The target was a PHD-type domain-containing protein from the zebra mussel, Dreissena polymorpha, or possibly one domain of it. Its site ran along a long helix and onto the neighbouring strand and loops.

Target sequence: MPPKKSNRNNCEDCKKEVGSDDKALVCCVCEKWHHINCQHVPMDDYKFLTKSDDSIQWYCKSCRGASQKLLKMLTLVSKRQDQLEEEVKKYTVD

Starting binder, a 66-residue minibinder: HKTKEEILNEVAAIRLKELEKTMSEIERRMFLKVKELLKDYEPIEMLKRLIKIFKPIAEGGYFIKN

This is the structural model for those sequences.
């Protein structure tokens, strides 16, 4: 049987191969390739994301949804911490 | 004796651990990946920076690692 090609060379959205001339990004969470047209990434964003070596972490639409839930949960914790900090400031205990 | 800052950081650490228990698998992978970038920060500062990082990810889909 011939060896299977690695799925990391295919776009997760359209299932077509990501060719060397294709404009695509790798999601840093799911680690899959995504064509910029499939993810609706503007050309200017693509150029920005590819100028840096490994300093930019891009997230696909699916993983972005998880970040929205995380942001909500973290913001709630932050509000509780602000309330606690305010209560602690009322006391000058050493 | 613990300072006010030590108490606030201990509570923040506890609250972040409790939050982690409620995360889905994808949320946890994402959270831990970003948290590793912030491992040298105290919990309160880590919390502030987590929000600063996740906001552009939630809105724009990318984050610049320094």
């Amino acid at each position: 049987m011939p060896p299977k090609k690695s799925n990391r060379n295919n776009c997760e959205d359209c299932k077509k191969e990501v060719g060397s001339d294709d404009k695509a990004l790798v999601c840093c969470v799911c680690e899959k390739w995504h064509h910029i047209n499939c993810q609706h990434v503007p050309m200017d964003d693509y150029k920005f994301l590819t100028k840096s070596d490994d300093s930019i972490q891009w997230y696909c639409k699916s993983c972005r949804g998880a970040s929205q839930k995380l942001l909500k949960m973290l913001t709630l914790v932050s509000k509780r911490q602000d309330q606690l900090e305010e209560e602690v400031k009322k006391y000058t205990v050493d | 004796h613990k300072t006010k800052e030590e108490i606030l950081n201990e509570v923040a650490a506890i609250r972040l651990k409790e939050l982690e228990k409620t995360m889905s698998e994808i949320e946890r992978r994402m959270f831990l990946k970003v948290k590793e970038l912030l491992k040298d920060y105290e919990p309160i500062e880590m919390l502030k920076r987590l929000i600063k990082i996740f906001k552009p990810i939630a809105e724009g889909g990318y984050f610049i690692k320094n």

All structures and binding outcomes here are computed predictions, not laboratory measurements.

The binder's first helix lay against the far end of the target helix, around Q81 and L84. Its second and third helices flanked target L70 and L74, and its tail paired with the target backbone from S55 to Y59. Each step combined several changes and was compared with the working design, the best so far. Below, residues belong to the binder unless identified as the target's.

The first step, L8V+V11I+L16N, weakened the modelled interaction and was discarded. In the first helix, V8 added contact with target V88, and I11 still lay against target L84. Position 16 remained peripheral, but R15 lost its contact with target V77 and its hydrogen bond to the backbone of target R80.

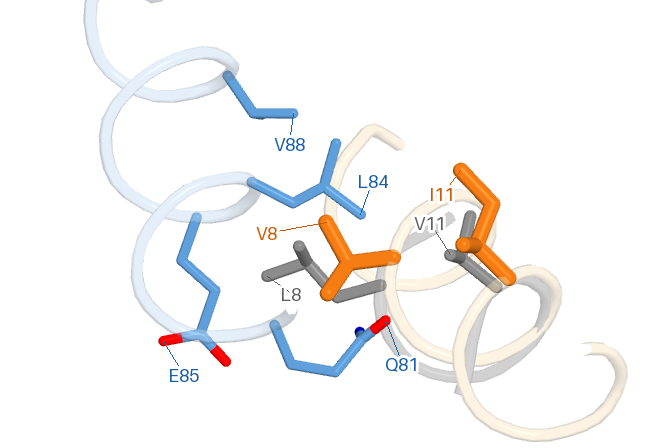
L8V and V11I beside target Q81, L84, E85 and V88, with old side chains gray, new ones orange and target residues blue. Here and below, any dashes link polar atoms that lie close in one sampled model; some don't hold up in repeat predictions, and the text doesn't count them.

With L8F+L37Q+G60N the modelled interaction became stronger, and this became the working design. F8 kept the leucine's contacts and extended to target V88, while K4 gained a hydrogen bond to target T92. Positions 37 and 60 had little or no target contact. The broad ring plausibly covered the nonpolar surface of target L84 and V88 better, though its effect was not isolated.

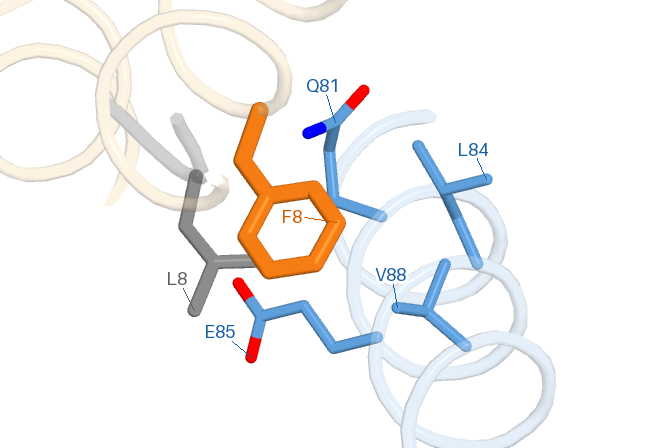
L8F beside target Q81, L84, E85 and V88.

A12V+I26L+R29K strengthened the modelled interaction and was carried forward. V12 stayed against target Q81. In the second helix, L26 added target S62 to its contacts with target C63 and A66. K29 rested on target V29 and hydrogen-bonded to its backbone, where the arginine had by then only grazed it. A closer fit here may have outweighed the hydrogen bonds R15 lost.

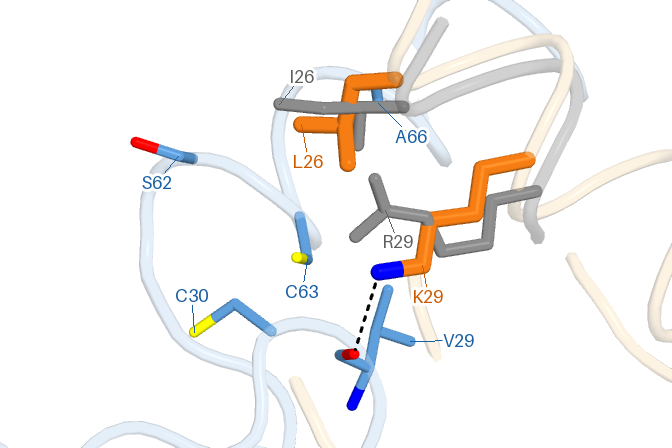
I26L and R29K near target V29, S62, C63 and A66.

K4L+F63Y+K65P left the modelled interaction about the same and was not kept. L4 still touched target V88 but gave up the lysine's hydrogen bond to target T92 and salt bridge with target D94. In the tail, Y63 gained packing against target Q57. Proline has no backbone NH, and P65 lay against target S55 without the former hydrogen bond.

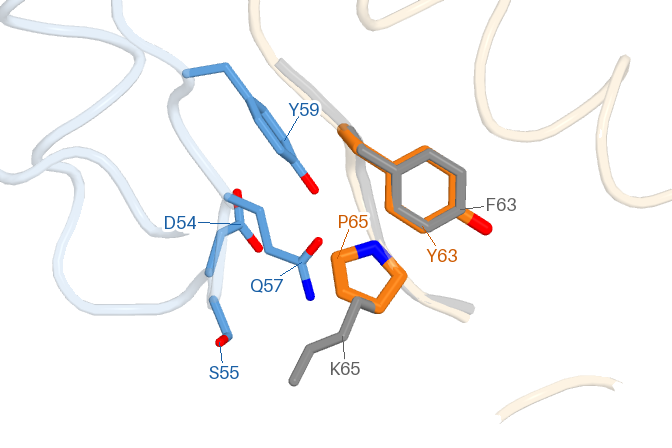
F63Y and K65P near target S55, Q57 and Y59.

The modelled interaction became much weaker with I57K+A58G+G61K, which was rejected. At the end of the third helix, I57 had packed against target Y59 and S67, and A58 against target S67, Q68 and L71. Neither replacement held a steady contact, and K61 lost the glycine's backbone pairing with target Y59. Added charge and a helix-loosening glycine probably suited this close-fitting corner poorly.

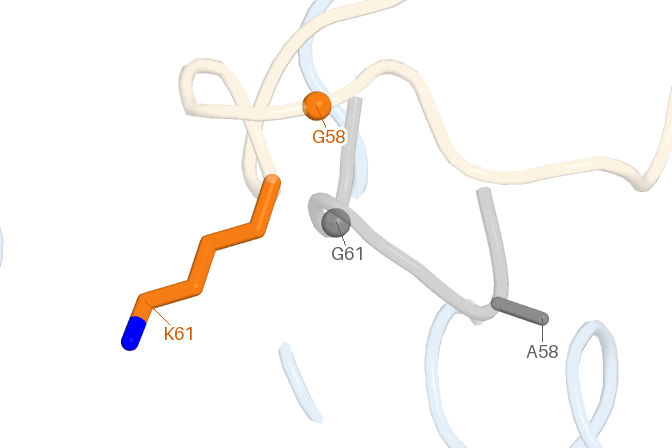
A58G and G61K, with the old binder laid onto the new pose and no target residue close enough to draw.

K29W+I51N+I57W greatly weakened the modelled interaction and was dropped. N51 gained a hydrogen bond to target S78 but placed a polar amide against target L74. W57 gained one to target Y59 but left target S67, and W29 lost the lysine's bond to the backbone of target V29. The new hydrogen bonds apparently could not compensate for a poorer fit.

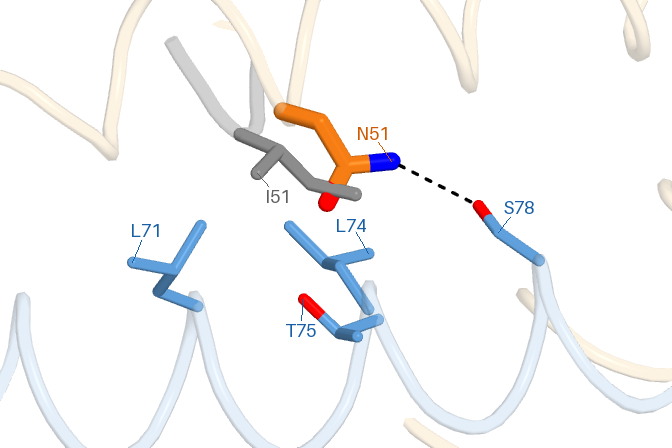
I51N near target L71, L74, T75 and S78.

F8L+L47M+G61H gave a weaker modelled interaction, so the working design stood. L8 lost contact with target V88 and the backbone hydrogen bond to target Q81. In the third helix, M47 shifted from target L74 toward target Q81. H61 preserved the backbone pairing and touched target R64, so lost packing elsewhere may have mattered.

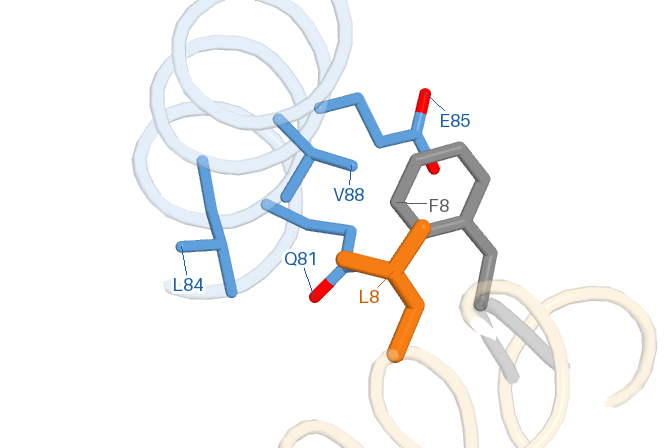
F8L beside target Q81, L84, E85 and V88.

After I57V+G61Q+I64L the modelled interaction was weaker, and the changes were set aside. V57 kept the isoleucine's partners, Q61 kept the backbone pairing while touching target R64, and L64 settled against target I56. These contacts did not explain the decline, although farther away K29 let go of target V29.

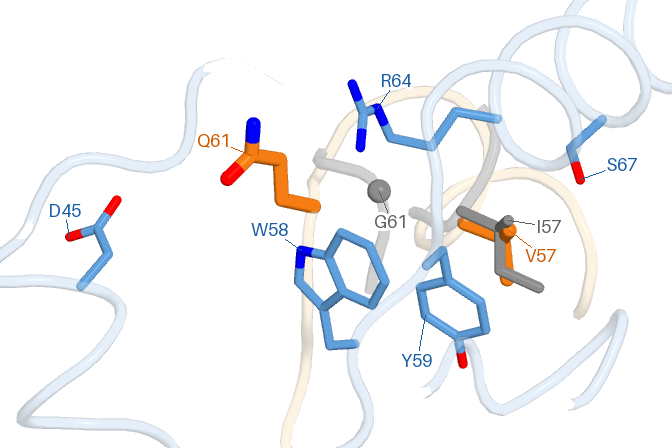
I57V and G61Q near target Y59, R64 and S67.

L26W+F31L+L47R made the modelled interaction far weaker and was discarded. W26 reached target C30 and hydrogen-bonded to the backbone of target S62, but left target A66. The smaller L31 still met target L70, while R47 lost target L74. Thinner cover of those leucines, and a charge beside target V77, may have cost more than new salt bridges from E27 and K33 returned.

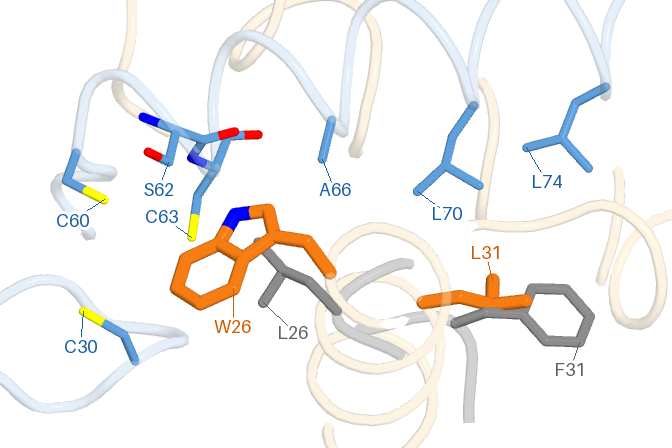
L26W and F31L near target C30, S62, A66, L70 and L74.

The modelled interaction weakened with L19M+E27L+E59A, which was not retained. E27 had lain across target A66, K69 and L70, whereas L27 touched only target K69 and could not complement its charge. M19 exchanged target V77 for target L74. A59 kept the hydrogen bond to target R64, which used the binder's backbone and needed no glutamate.

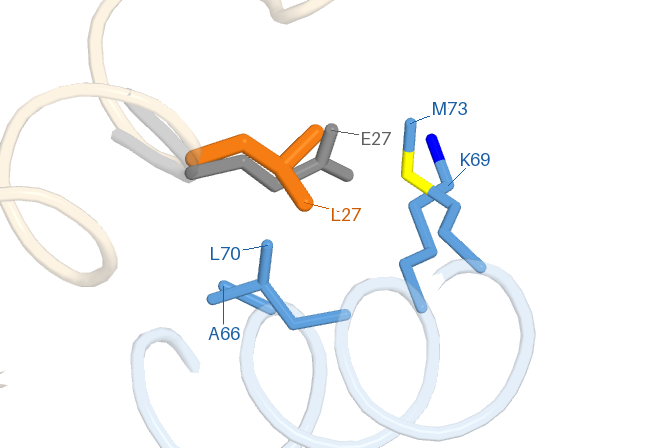
E27L near target A66, K69, L70 and M73.

A58N+E59Y+G61H produced a much weaker modelled interaction and was rejected. Positions 58 and 59 lost all steady contact, including their backbone hydrogen bonds to target R64. H61 touched that arginine but no longer paired with target Y59. Since H61 had allowed the pairing earlier, the larger residues at 58 and 59 were likelier causes of its loss.

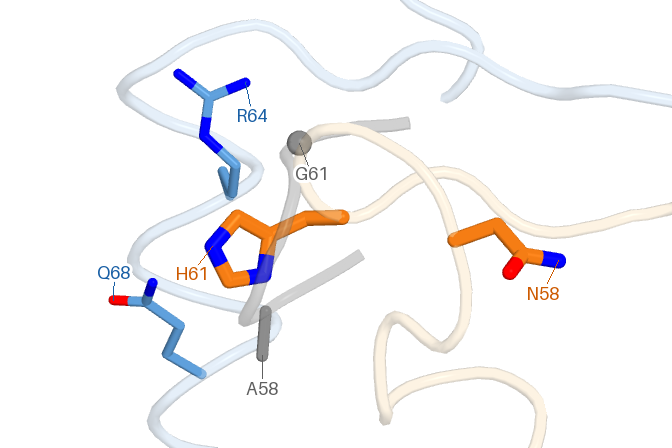
A58N and G61H near target R64 and Q68, with the old binder laid onto the new pose.

M30A+L47N+L50V made little difference to the modelled interaction and was not adopted. A30 kept target V29 but lost target Y59 and C63. N47 traded the leucine's packing for a hydrogen bond to the backbone of target L74, whose side chain still met V50 and now also F31. Neither M30 nor L47 appeared indispensable.

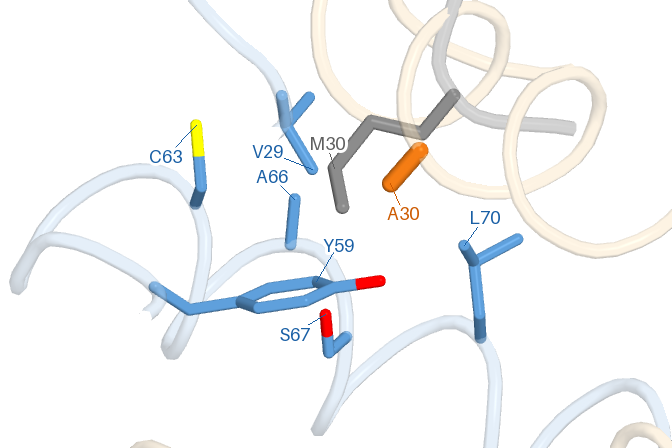
M30A near target V29, Y59, C63 and L70.

M30V+F63Y+K65P yielded a stronger modelled interaction and became the working design. The compact, nonpolar V30 fitted among target V29, C63 and L70, giving up target Y59. K33 formed a salt bridge with target E31, and Q37 a hydrogen bond to target Q57. The tail changes behaved as they had alongside K4L, when there was no net gain. Either V30 supplied the advantage, or K4L had masked a benefit from the tail.

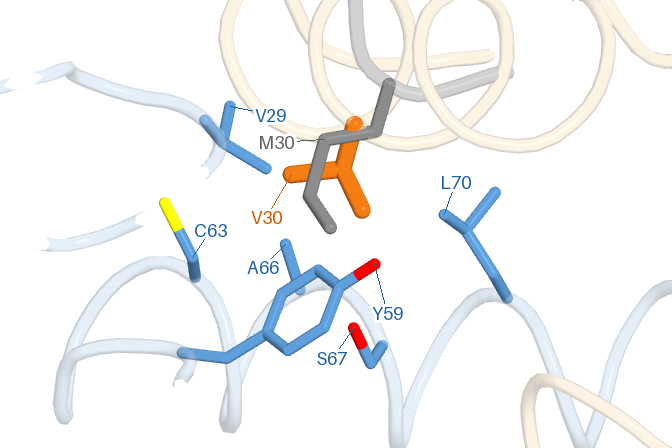
M30V near target V29, Y59, C63 and L70.

F31Y+I57L+N60S weakened the modelled interaction and was dropped. L57 kept target Y59 but lost target S67, suggesting that branching position mattered here. Y31 still met target L70, bringing a hydroxyl toward a nonpolar surface, and S60 remained marginal. The salt bridge between K33 and target E31 also disappeared.

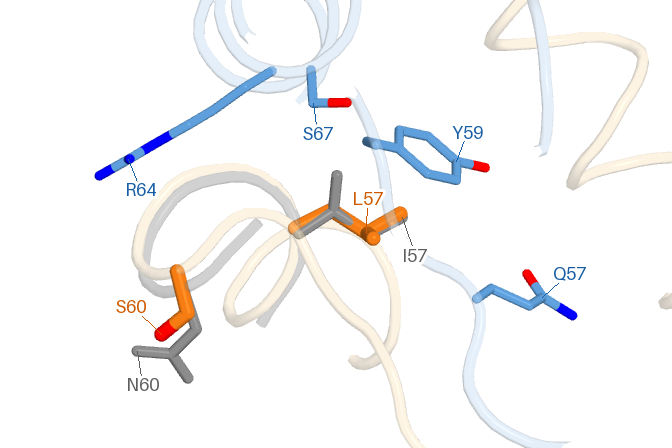
I57L and N60S near target Y59, R64 and S67.

The modelled interaction held steady with E27K+K33L+P65Q, and the working design stayed in place. K27 kept the glutamate's packing despite the reversed charge and added target M73, so reach may have mattered more than charge. L33 gave up the salt bridge with target E31, while Q65 restored backbone pairing with target S55 and hydrogen-bonded to target Q57.

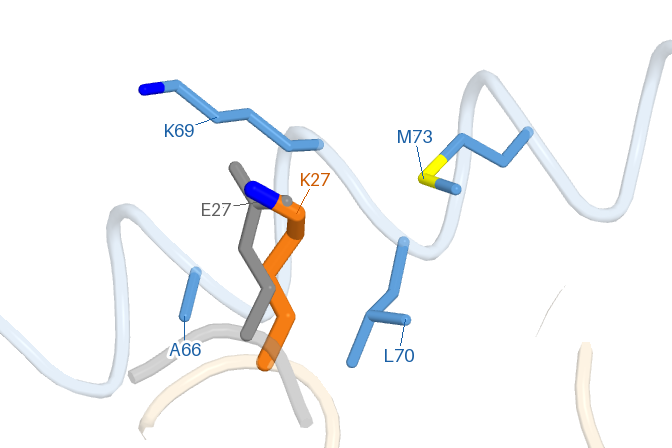
E27K near target A66, K69, L70 and M73.

F8H+F31D+V34T left the modelled interaction far weaker and was discarded. H8 lost target V88 and the backbone hydrogen bond to target Q81. D31 no longer contacted target L70, and T34 lost a faint contact with target Y59. All these changes made nonpolar side chains polar, and the short, charged aspartate seemed especially ill suited to covering a leucine.

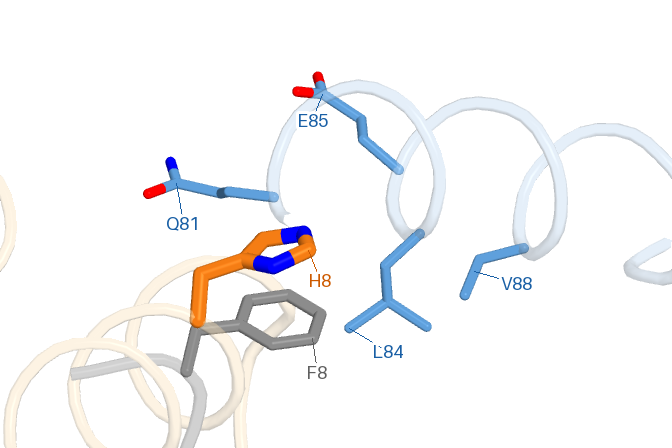
F8H beside target Q81, L84, E85 and V88.

With K4Y+F8L+F54D the modelled interaction was essentially unchanged, and the changes were not kept. L8 again lost target V88, while Y4 packed against it and target T92. In the third helix, D54 lost the ring's contact with target L74 but still touched target L70 and L71, and hydrogen-bonded to target S67 and the backbone of target L71. Those polar partners may explain why an aspartate was tolerated.

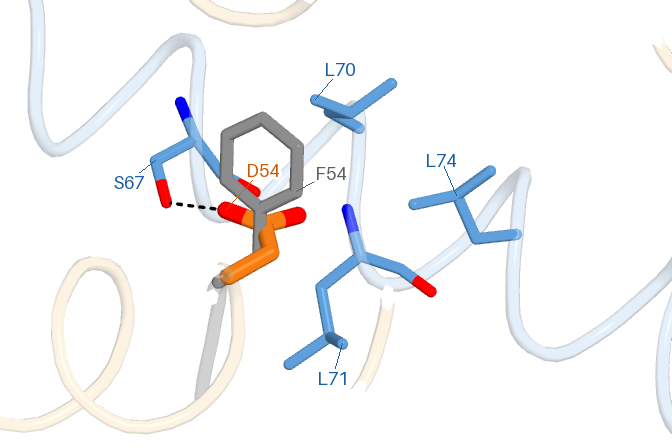
F54D near target S67, L70, L71 and L74.

R15Q+V30D+I57L resulted in a weaker modelled interaction and was rejected. Q15 removed a positive charge from beside target R80 and packed against target V77 instead, and L57 this time kept both of the isoleucine's partners. D30 lost the valine's packing with target V29, C63 and L70, and K29 and K33 also left target V29. A charge in this largely nonpolar hollow was a plausible cause.

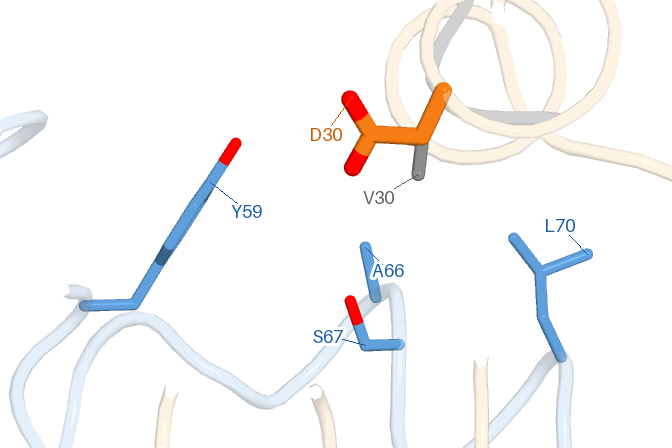
V30D near target Y59, A66, S67 and L70, with the old binder laid onto the new pose.

The best design combined L8F+L37Q+G60N, A12V+I26L+R29K and M30V+F63Y+K65P. Its modelled interaction was much stronger than that of the starting binder, and its interface was predicted with confidence.

Final binder: HKTKEEIFNEVVAIRLKELEKTMSELERKVFLKVKEQLKDYEPIEMLKRLIKIFKPIAENGYYIPN

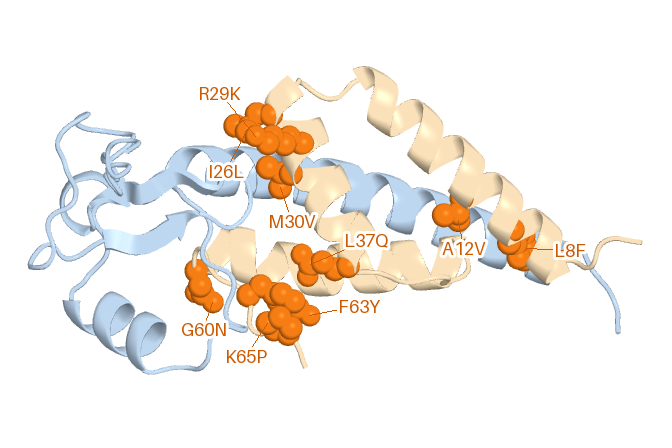
The final complex, with the target pale blue, the binder pale orange and side chains that differ from the start as orange spheres.

The predictions favored nonpolar cover along the target helix, although changes were only tested in groups. That meant F8 against target L84 and V88, L26 by target A66, a compact V30 between target V29 and L70, F31 on target L70 and I51 on target L74. They also favored I57, a small A58 and G61 where the third helix ended and the tail began pairing with the target backbone, with Y62 and I64 beyond them against target F48 and I56. Every step that altered position 31, 57, 58 or 61 weakened the modelled interaction.

Position 27 accepted a long side chain of either charge, and polar residues were tolerated at 47 and 54 when they found hydrogen-bond partners. The predictions argued against aspartate at 30 or 31, tryptophan at 26, 29 or 57, and changes that pulled the backbone at 58 to 61 away from target R64, Q68 and Y59.